User: The target is cyclic pyranopterin monophosphate synthase from Treponema phagedenis.

Target sequence: MNTLTHFDERGNARMVDISNKSVTKRKAVACGKITMNNNVFEKIKNKEIEKGDVLTVAQVAGIMAAKKTSDLIPMTHPINTEKLALSFELDETEHSVIAVCEAEIYAKTGIEIEVITGVSIALITIYDMVKALDRSMVISDIKLVHKSGGKSGEYNRT

Starting minibinder: HRRASDRATRELLARLEAARRRAEDNGQEALYSVVRAMIMAAKSPDLTADDLEQIADILEENYGGQPDKLDIDEFWRALDLFKDWIAAQRR

Predicted complex (target, then binder):
Amino acid sequence: MNTLTHFDERGNARMVDISNKSVTKRKAVACGKITMNNNVFEKIKNKEIEKGDVLTVAQVAGIMAAKKTSDLIPMTHPINTEKLALSFELDETEHSVIAVCEAEIYAKTGIEIEVITGVSIALITIYDMVKALDRSMVISDIKLVHKSGGKSGEYNRT
Amino acid sequence: HRRASDRATRELLARLEAARRRAEDNGQEALYSVVRAMIMAAKSPDLTADDLEQIADILEENYGGQPDKLDIDEFWRALDLFKDWIAAQRR
Repeated sequence: MNTLTHFDERGNARMVDISNKSVTKRKAVACGKITMNNNVFEKIKNKEIEKGDVLTVAQVAGIMAAKKTSDLIPMTHPINTEKLALSFELDETEHSVIAVCEAEIYAKTGIEIEVITGVSIALITIYDMVKALDRSMVISDIKLVHKSGGKSGEYNRT
Repeated sequence: HRRASDRATRELLARLEAARRRAEDNGQEALYSVVRAMIMAAKSPDLTADDLEQIADILEENYGGQPDKLDIDEFWRALDLFKDWIAAQRR
């Protein structure tokens, strides 16, 4: 026996009680947007860009980026996402393409950075493919929208 | 798990790189982009077979019916090679 049991002499929990991180189902959703001139927006909407379907290429790029996040962001852990989806919405009023990335995992850590990374690279891919047509495009509003699971509970952006 | 140096993967990449070069030489930008996406996916150790199937399905759904957008025969040839390789990785 030693005095380094589960409690110190004052009854306080000690470092060996770090097992509170359990494998749970965790979800995260992120979004962001790229705003452009009307001409570029209409060409993307109507699939008229010669370099290919911009949204399809951006979707693939974002999926790959989300999976590579631990290679890029030093404090993230390698994870195997169970359900990863990336999609786009078109805002005709602002001439914006909105990227939405969501994922689920059973793990001891969240996936917030992975979905944010997926959105970010998808938007950068859109920029790259059409930059010759609009040099003043703005990538903005990259943010977490929702998370659930884990001990910190649910987050929903208002 | 997929390894970039195994024979099936080397054969896939050689054929996709040839298709990428033809697309580039012929100014076929849409085909170049799609073939390049397949090459990048095949080289990524972070993608599971399920991820690769998702990517193949995305490419098929968005390009498979668009003969006006790219060389559709080259597209299907590349995609079929990619899908066959994915199936082999699962075994």

All structures and effects on binding here are a model's predictions, presumably reasonable but not measured.

Binder Ala37, in helix 2, grazes the target's Val60 and Met64. Does A37R make a better, worse or equivalent binder?

Reply: A far worse one, by prediction. The variant has no reliable pose, so contacts cannot explain the drop, but a long, charged side chain probably suits this hydrophobic patch poorly.

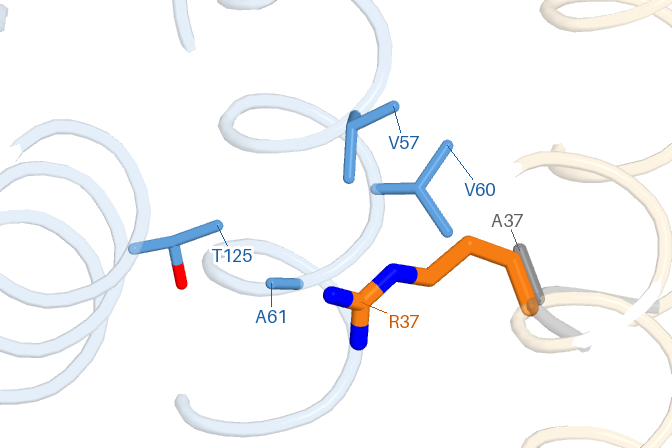
A37R near target Val57, Val60 and Ala61, with the old side chain gray, the new one orange and target residues blue. Only one of the repeated predictions is pictured each time, with dashes for its possible hydrogen bonds; the text follows the consensus of the predictions, so the two can differ.

User: Gln54, in binder helix 3, hydrogen-bonds to the backbone of target Leu84. What's the verdict on Q54I?

Reply: Unfavorable: weaker predicted binding. Isoleucine only brushes target Ile63, and binder Tyr63 stops packing against target Asp53. The likely cost is the hydrogen bond, which a hydrocarbon side chain cannot make.

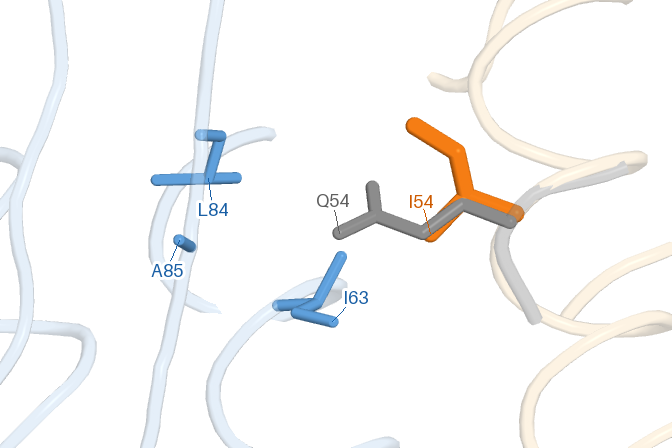
Q54I beside target Ile63, Leu84 and Ala85.

User: Glu29, in binder helix 2, rests against target Lys51, near the likewise negative Glu50. Would E29A change binding?

Reply: No, essentially no change is predicted. Alanine still meets Lys51, and binder Leu59 gains contact with target Val60. Relief from repulsion may be offset by lost attraction to the lysine. The mutation is not kept.

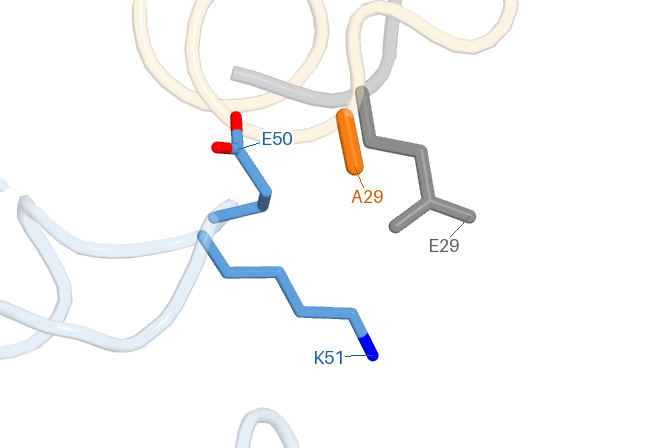
E29A with target Glu50 and Lys51.

User: Leu59, in binder helix 3, lightly contacts target Thr56 and Val60. Is L59S better, worse or equivalent?

Reply: Much worse, in the model. Serine just reaches Thr56, and the pose shifts. Binder Ala37 and Ile58 gain packing, while binder Asp46, Asp51 and Asn62 lose some. Leucine's bulk may help seat the helix despite its light target contact.

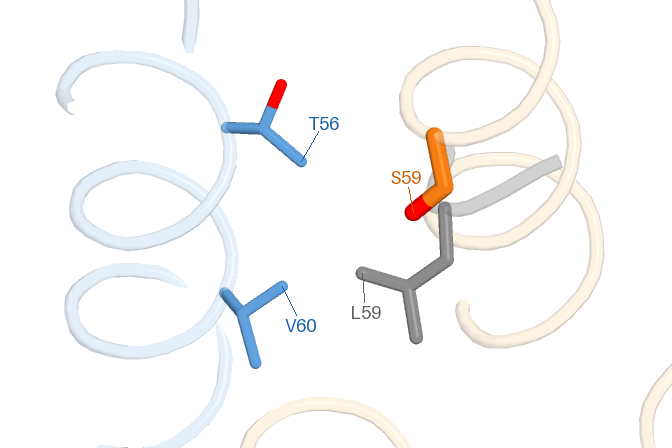
L59S near target Thr56 and Val60.

User: Ala41, in binder helix 2, skims target Met64. What's the verdict on A41F?

Reply: Unfavorable: far weaker predicted binding. No dependable pose emerges, so it is only a guess that the ring is too large for the space by Met64.

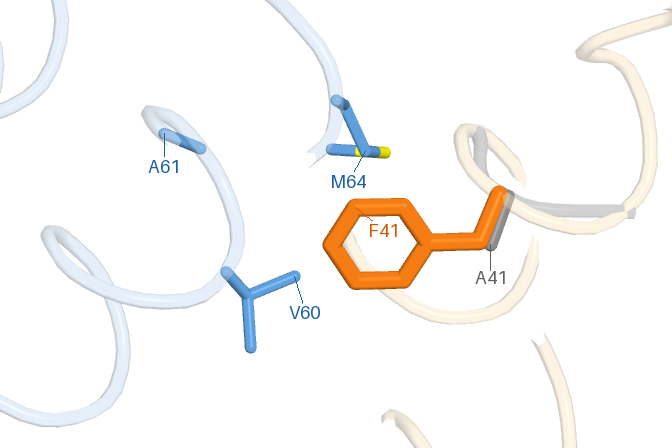
The A41F variant laid onto the earlier pose, with target Val60, Ala61 and Met64.

User: Arg15, in binder helix 1, has no stable target contact. Would R15E bind any differently?

Reply: No, predicted binding is about the same. Glutamate makes no lasting contact either, so the position seems too remote for charge reversal to matter. The starting sequence remains the best design so far.

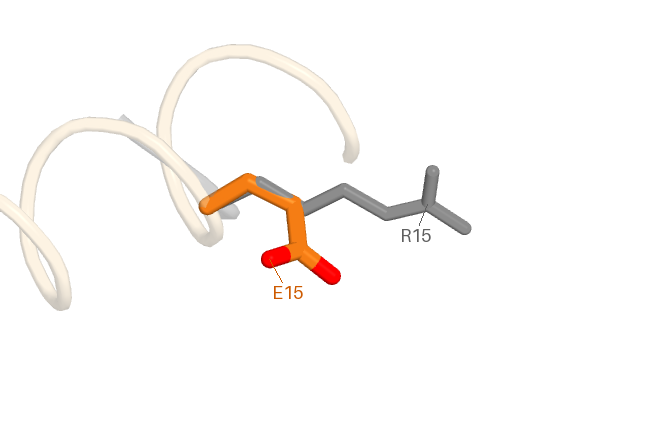
R15E, with no target residue near enough to draw.

User: Binder Asp46, in the loop between helices 2 and 3, lies against target Lys67 and Lys68, close to the negative Asp71. How does D46R compare?

Reply: It is a better binder, by prediction, and is carried forward. Arginine keeps both lysine contacts and forms a salt bridge with target Asp71. Turning repulsion into attraction probably explains the gain.

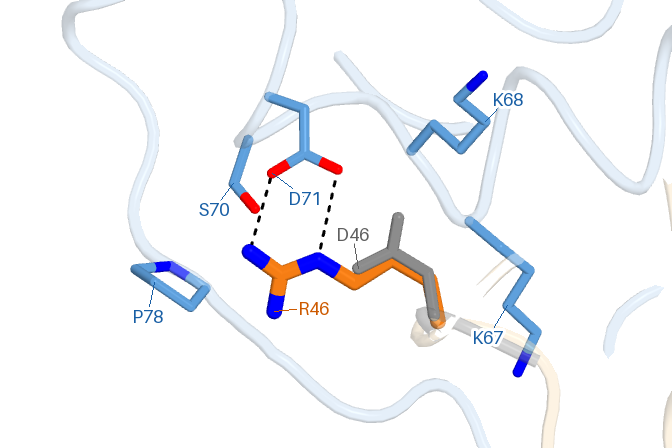
D46R among target Lys67, Lys68 and Asp71.

User: Asp51, in binder helix 3, packs against target Lys67 and forms a salt bridge with it. What's the verdict on D51Y?

Reply: Strongly unfavorable: binding is expected to be far weaker. The model cannot place this variant with confidence. A neutral, bulky ring presumably cannot stand in for the charge pair.

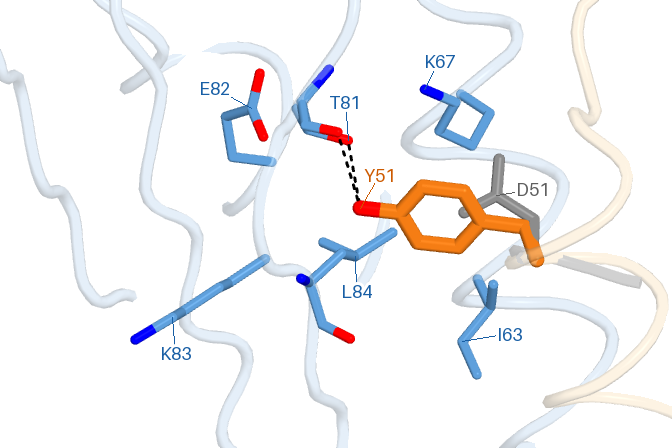
D51Y near target Ile63, Lys67, Lys83 and Leu84.

User: Ser33, in binder helix 2, hydrogen-bonds to the backbone of target Lys51. Would S33K alter binding?

Reply: Yes, it is predicted to bind far more weakly. The new lysine loses the bond and hardly meets Lys51. It is probably too long for the serine's role, and the two positive charges may repel.

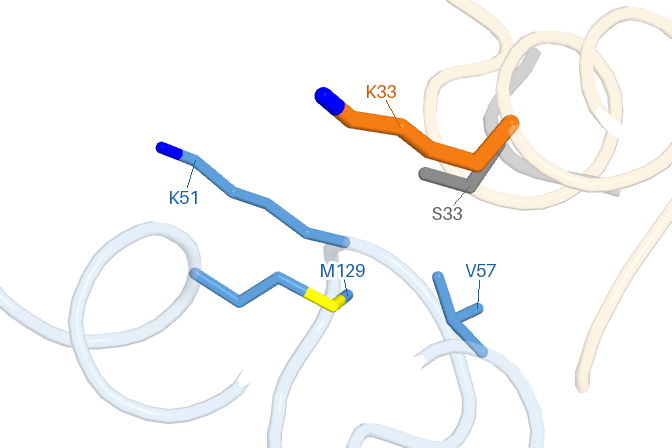
S33K with target Lys51, Val57 and Met129.

User: Binder Asp68, in the loop after helix 3, makes no consistent target contact. Evaluate D68L: better, worse or equivalent?

Reply: Better, in the prediction, so it joins D46R in the best design so far. Leucine settles against target Gly52 and Asp53, and binder Leu59 packs against target Val60. It likely helps by covering the exposed backbone at the glycine, and perhaps by removing a negative charge near Asp53.

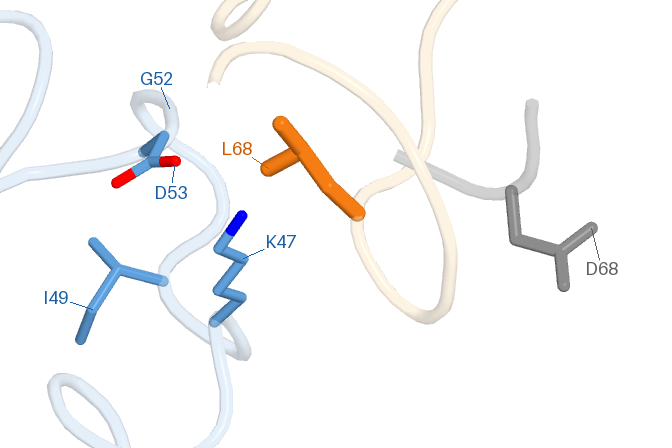
D68L, with the old binder laid onto the new pose, near target Gly52 and Asp53.

User: Binder Glu29 still sits against target Lys51, near Glu50. What's the verdict on E29S?

Reply: Unfavorable: weaker computed binding. Serine keeps the Lys51 contact, so the contacts don't explain this. Since alanine is tolerated in the starting design, serine's lower preference for helices is a likelier cause than the lost charge.

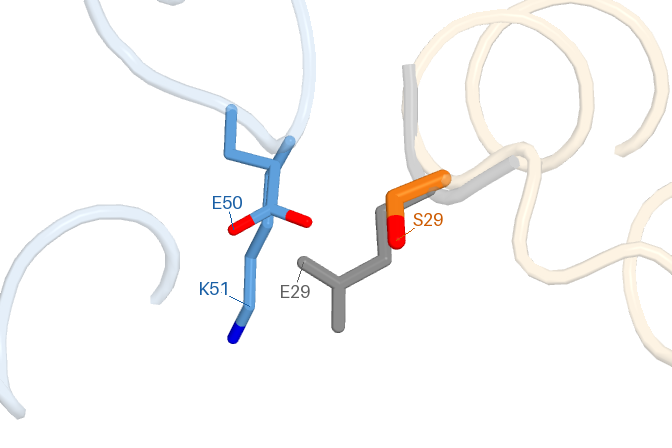
E29S beside target Glu50 and Lys51.

User: Ala30, in binder helix 2, shares a backbone-to-backbone hydrogen bond with target Glu50. Would A30G make a difference?

Reply: Yes, modelled binding weakens. The bond survives, but binder Leu68 loses its packing against target Gly52. Glycine's flexibility may loosen the helix.

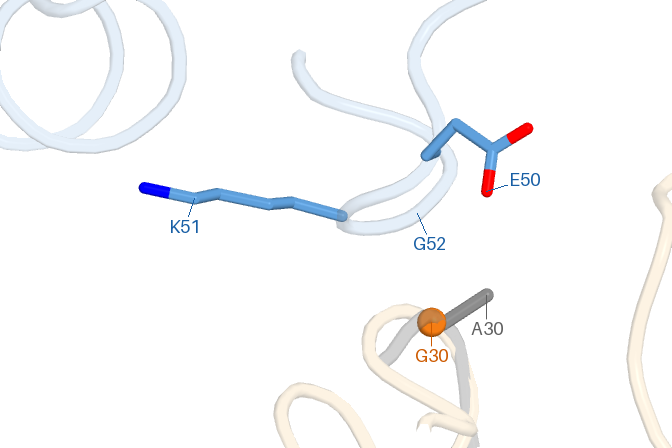
A30G near target Glu50, Lys51 and Gly52.

User: Binder Ala37 is in faint contact with target Val60 and Met64. Is A37G better, worse or equivalent?

Reply: Worse, by prediction. Glycine grazes only Met64, while binder Leu59 and Leu68 lose their packing against target Val60 and Gly52, respectively. Removing the methyl group probably costs both hydrophobic surface and helix stability.

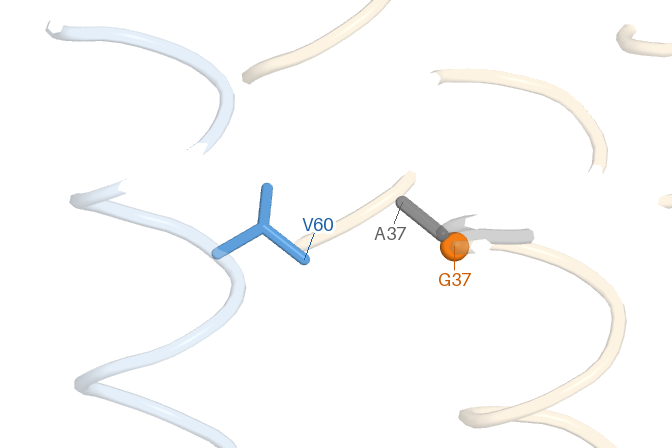
A37G with target Val60.

User: What's the verdict on S33F, which replaces the binder serine bonded to the backbone of target Lys51?

Reply: Unfavorable: binding is expected to weaken. The ring lies against Lys51 but cannot make the hydrogen bond. Together with S33K, this suggests the site prefers a small hydrogen-bond donor.

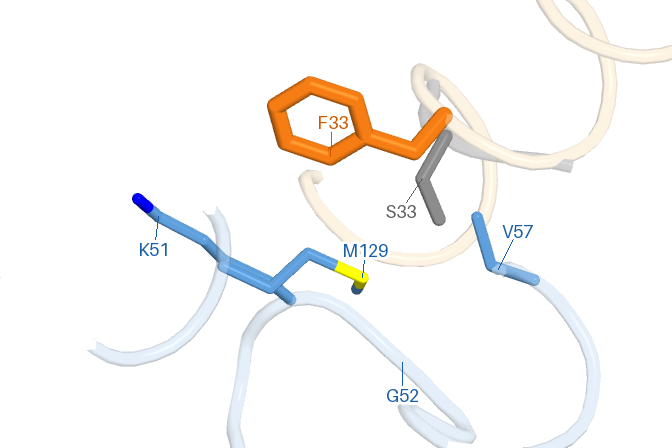
S33F among target Lys51, Gly52, Val57 and Met129.

User: Binder Leu68 covers target Gly52 and Asp53. Would L68Q bind differently?

Reply: Yes, more weakly in the model. Glutamine, like the original aspartate, finds no stable contact. Leucine's advantage therefore seems to come from nonpolar packing, beyond any removal of charge.

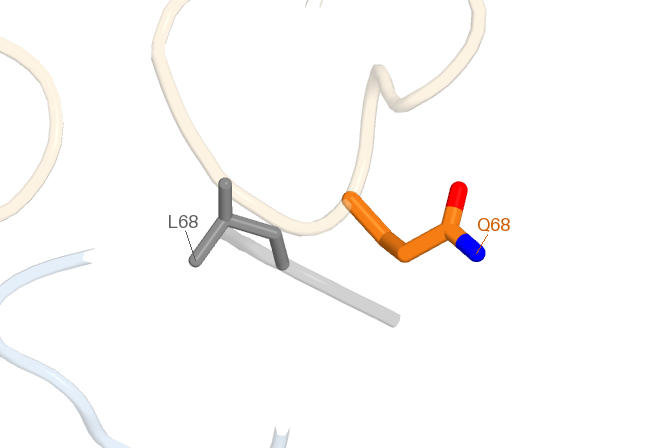
L68Q, with the old binder laid onto the new pose and no target residue near enough to draw.

User: Evaluate A37L, at the binder alanine that brushes target Val60 and Met64.

Reply: A better binder, by prediction, and it is kept alongside D46R and D68L. Leucine packs against target Val57 and Val60. Binder Gly64 gains backbone hydrogen bonds to target Lys47 and Asp53, and binder Pro67 meets target Glu48, though binder Asn62 stops packing against target Thr56. Leucine apparently fills a hydrophobic space that glycine and alanine leave open and that charged arginine does not suit.

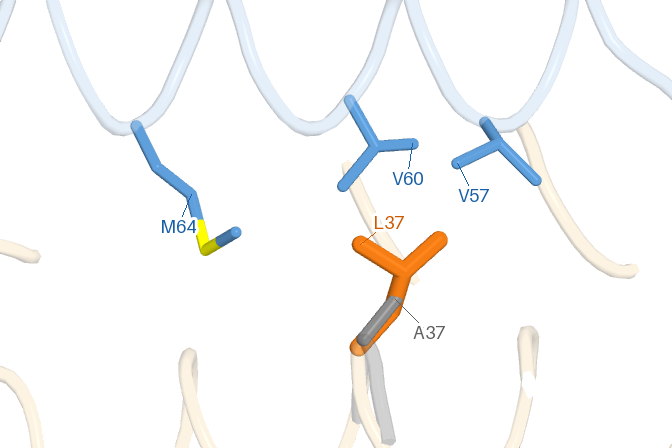
A37L with target Val57, Val60 and Met64.

User: Binder Tyr63, in the loop after helix 3, lies across target Asp53, Thr56 and Val57. What's the verdict on Y63H?

Reply: Unfavorable: weaker predicted binding. Histidine only skims Asp53 and Thr56. Binder Asn62 gains packing and a hydrogen bond with Thr56, but the backbone bonds from binder Asn62 and Gly64 to target Lys47 disappear, as does Gly64's bond to Asp53. The larger tyrosine ring may hold this loop in place.

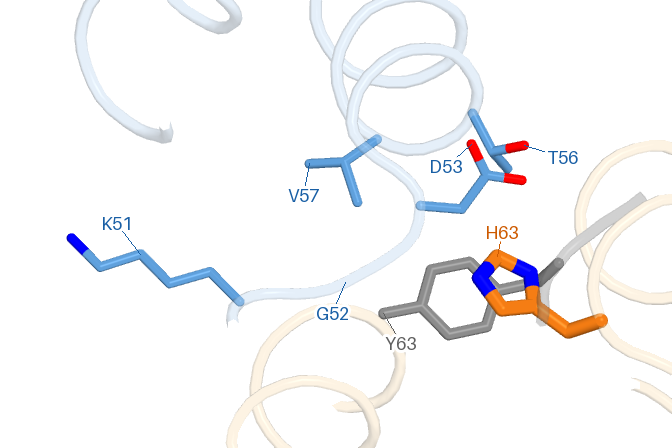
Y63H near target Asp53, Thr56 and Val57.

User: Binder Asp51 still forms its salt bridge with target Lys67. Would D51W change binding?

Reply: Yes, predicted binding is far weaker. Tryptophan contacts target Ile63, Lys67, Lys83 and Leu84, and binder Asn62 engages target Thr56. However, the salt bridge is gone, along with binder Gln54's bond to Leu84 and the backbone bonds from binder Asn62 and Gly64 to target Lys47. As with tyrosine, aromatic bulk seems a poor trade for the charge pair.

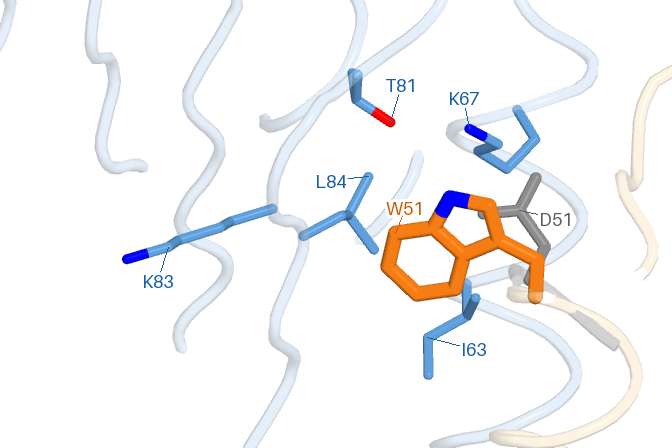
D51W among target Ile63, Lys67, Lys83 and Leu84.

User: Which design is best overall, and what does this target want from a binder?

Reply: The design with A37L, D46R and D68L is best. It has a confidently modelled interface and is predicted to bind far better than the start.

Final sequence: HRRASDRATRELLARLEAARRRAEDNGQEALYSVVRLMIMAAKSPRLTADDLEQIADILEENYGGQPLKLDIDEFWRALDLFKDWIAAQRR

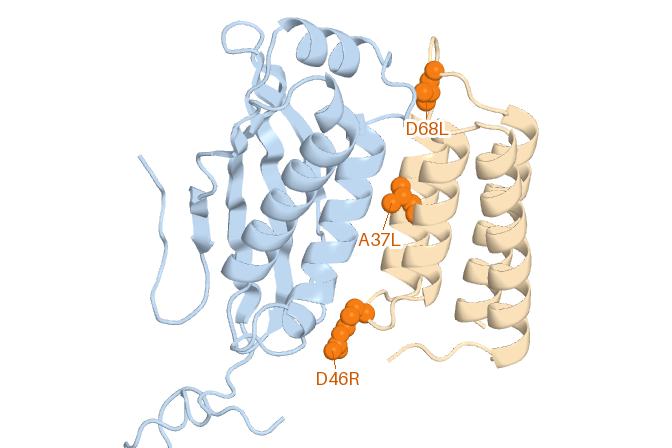
The final complex, with the target pale blue, the binder pale orange and side chains that differ from the start as orange spheres.

The predictions favor a hydrophobic center over the target's Val57, Val60 and Met64, supplied by binder Leu37, Met40, Leu47 and Ile55, with apparent support from Leu59. At one edge they favor complementary charges: binder Arg46 for target Asp71, and binder Asp51 for target Lys67. At the other they favor a large ring at binder position 63 and a nonpolar side chain at 68, both packing around target Asp53. They also favor keeping binder Ser33 and Gln54, whose side chains hydrogen-bond to the target's backbone.

In the binder, they disfavor arginine at 37, glycine at 30 or 37, serine at 29 or 59, and bulky replacements at 33, 41 or 51. Added packing is predicted to help most where it fills open space and leaves the side-chain hydrogen bonds and salt bridges intact.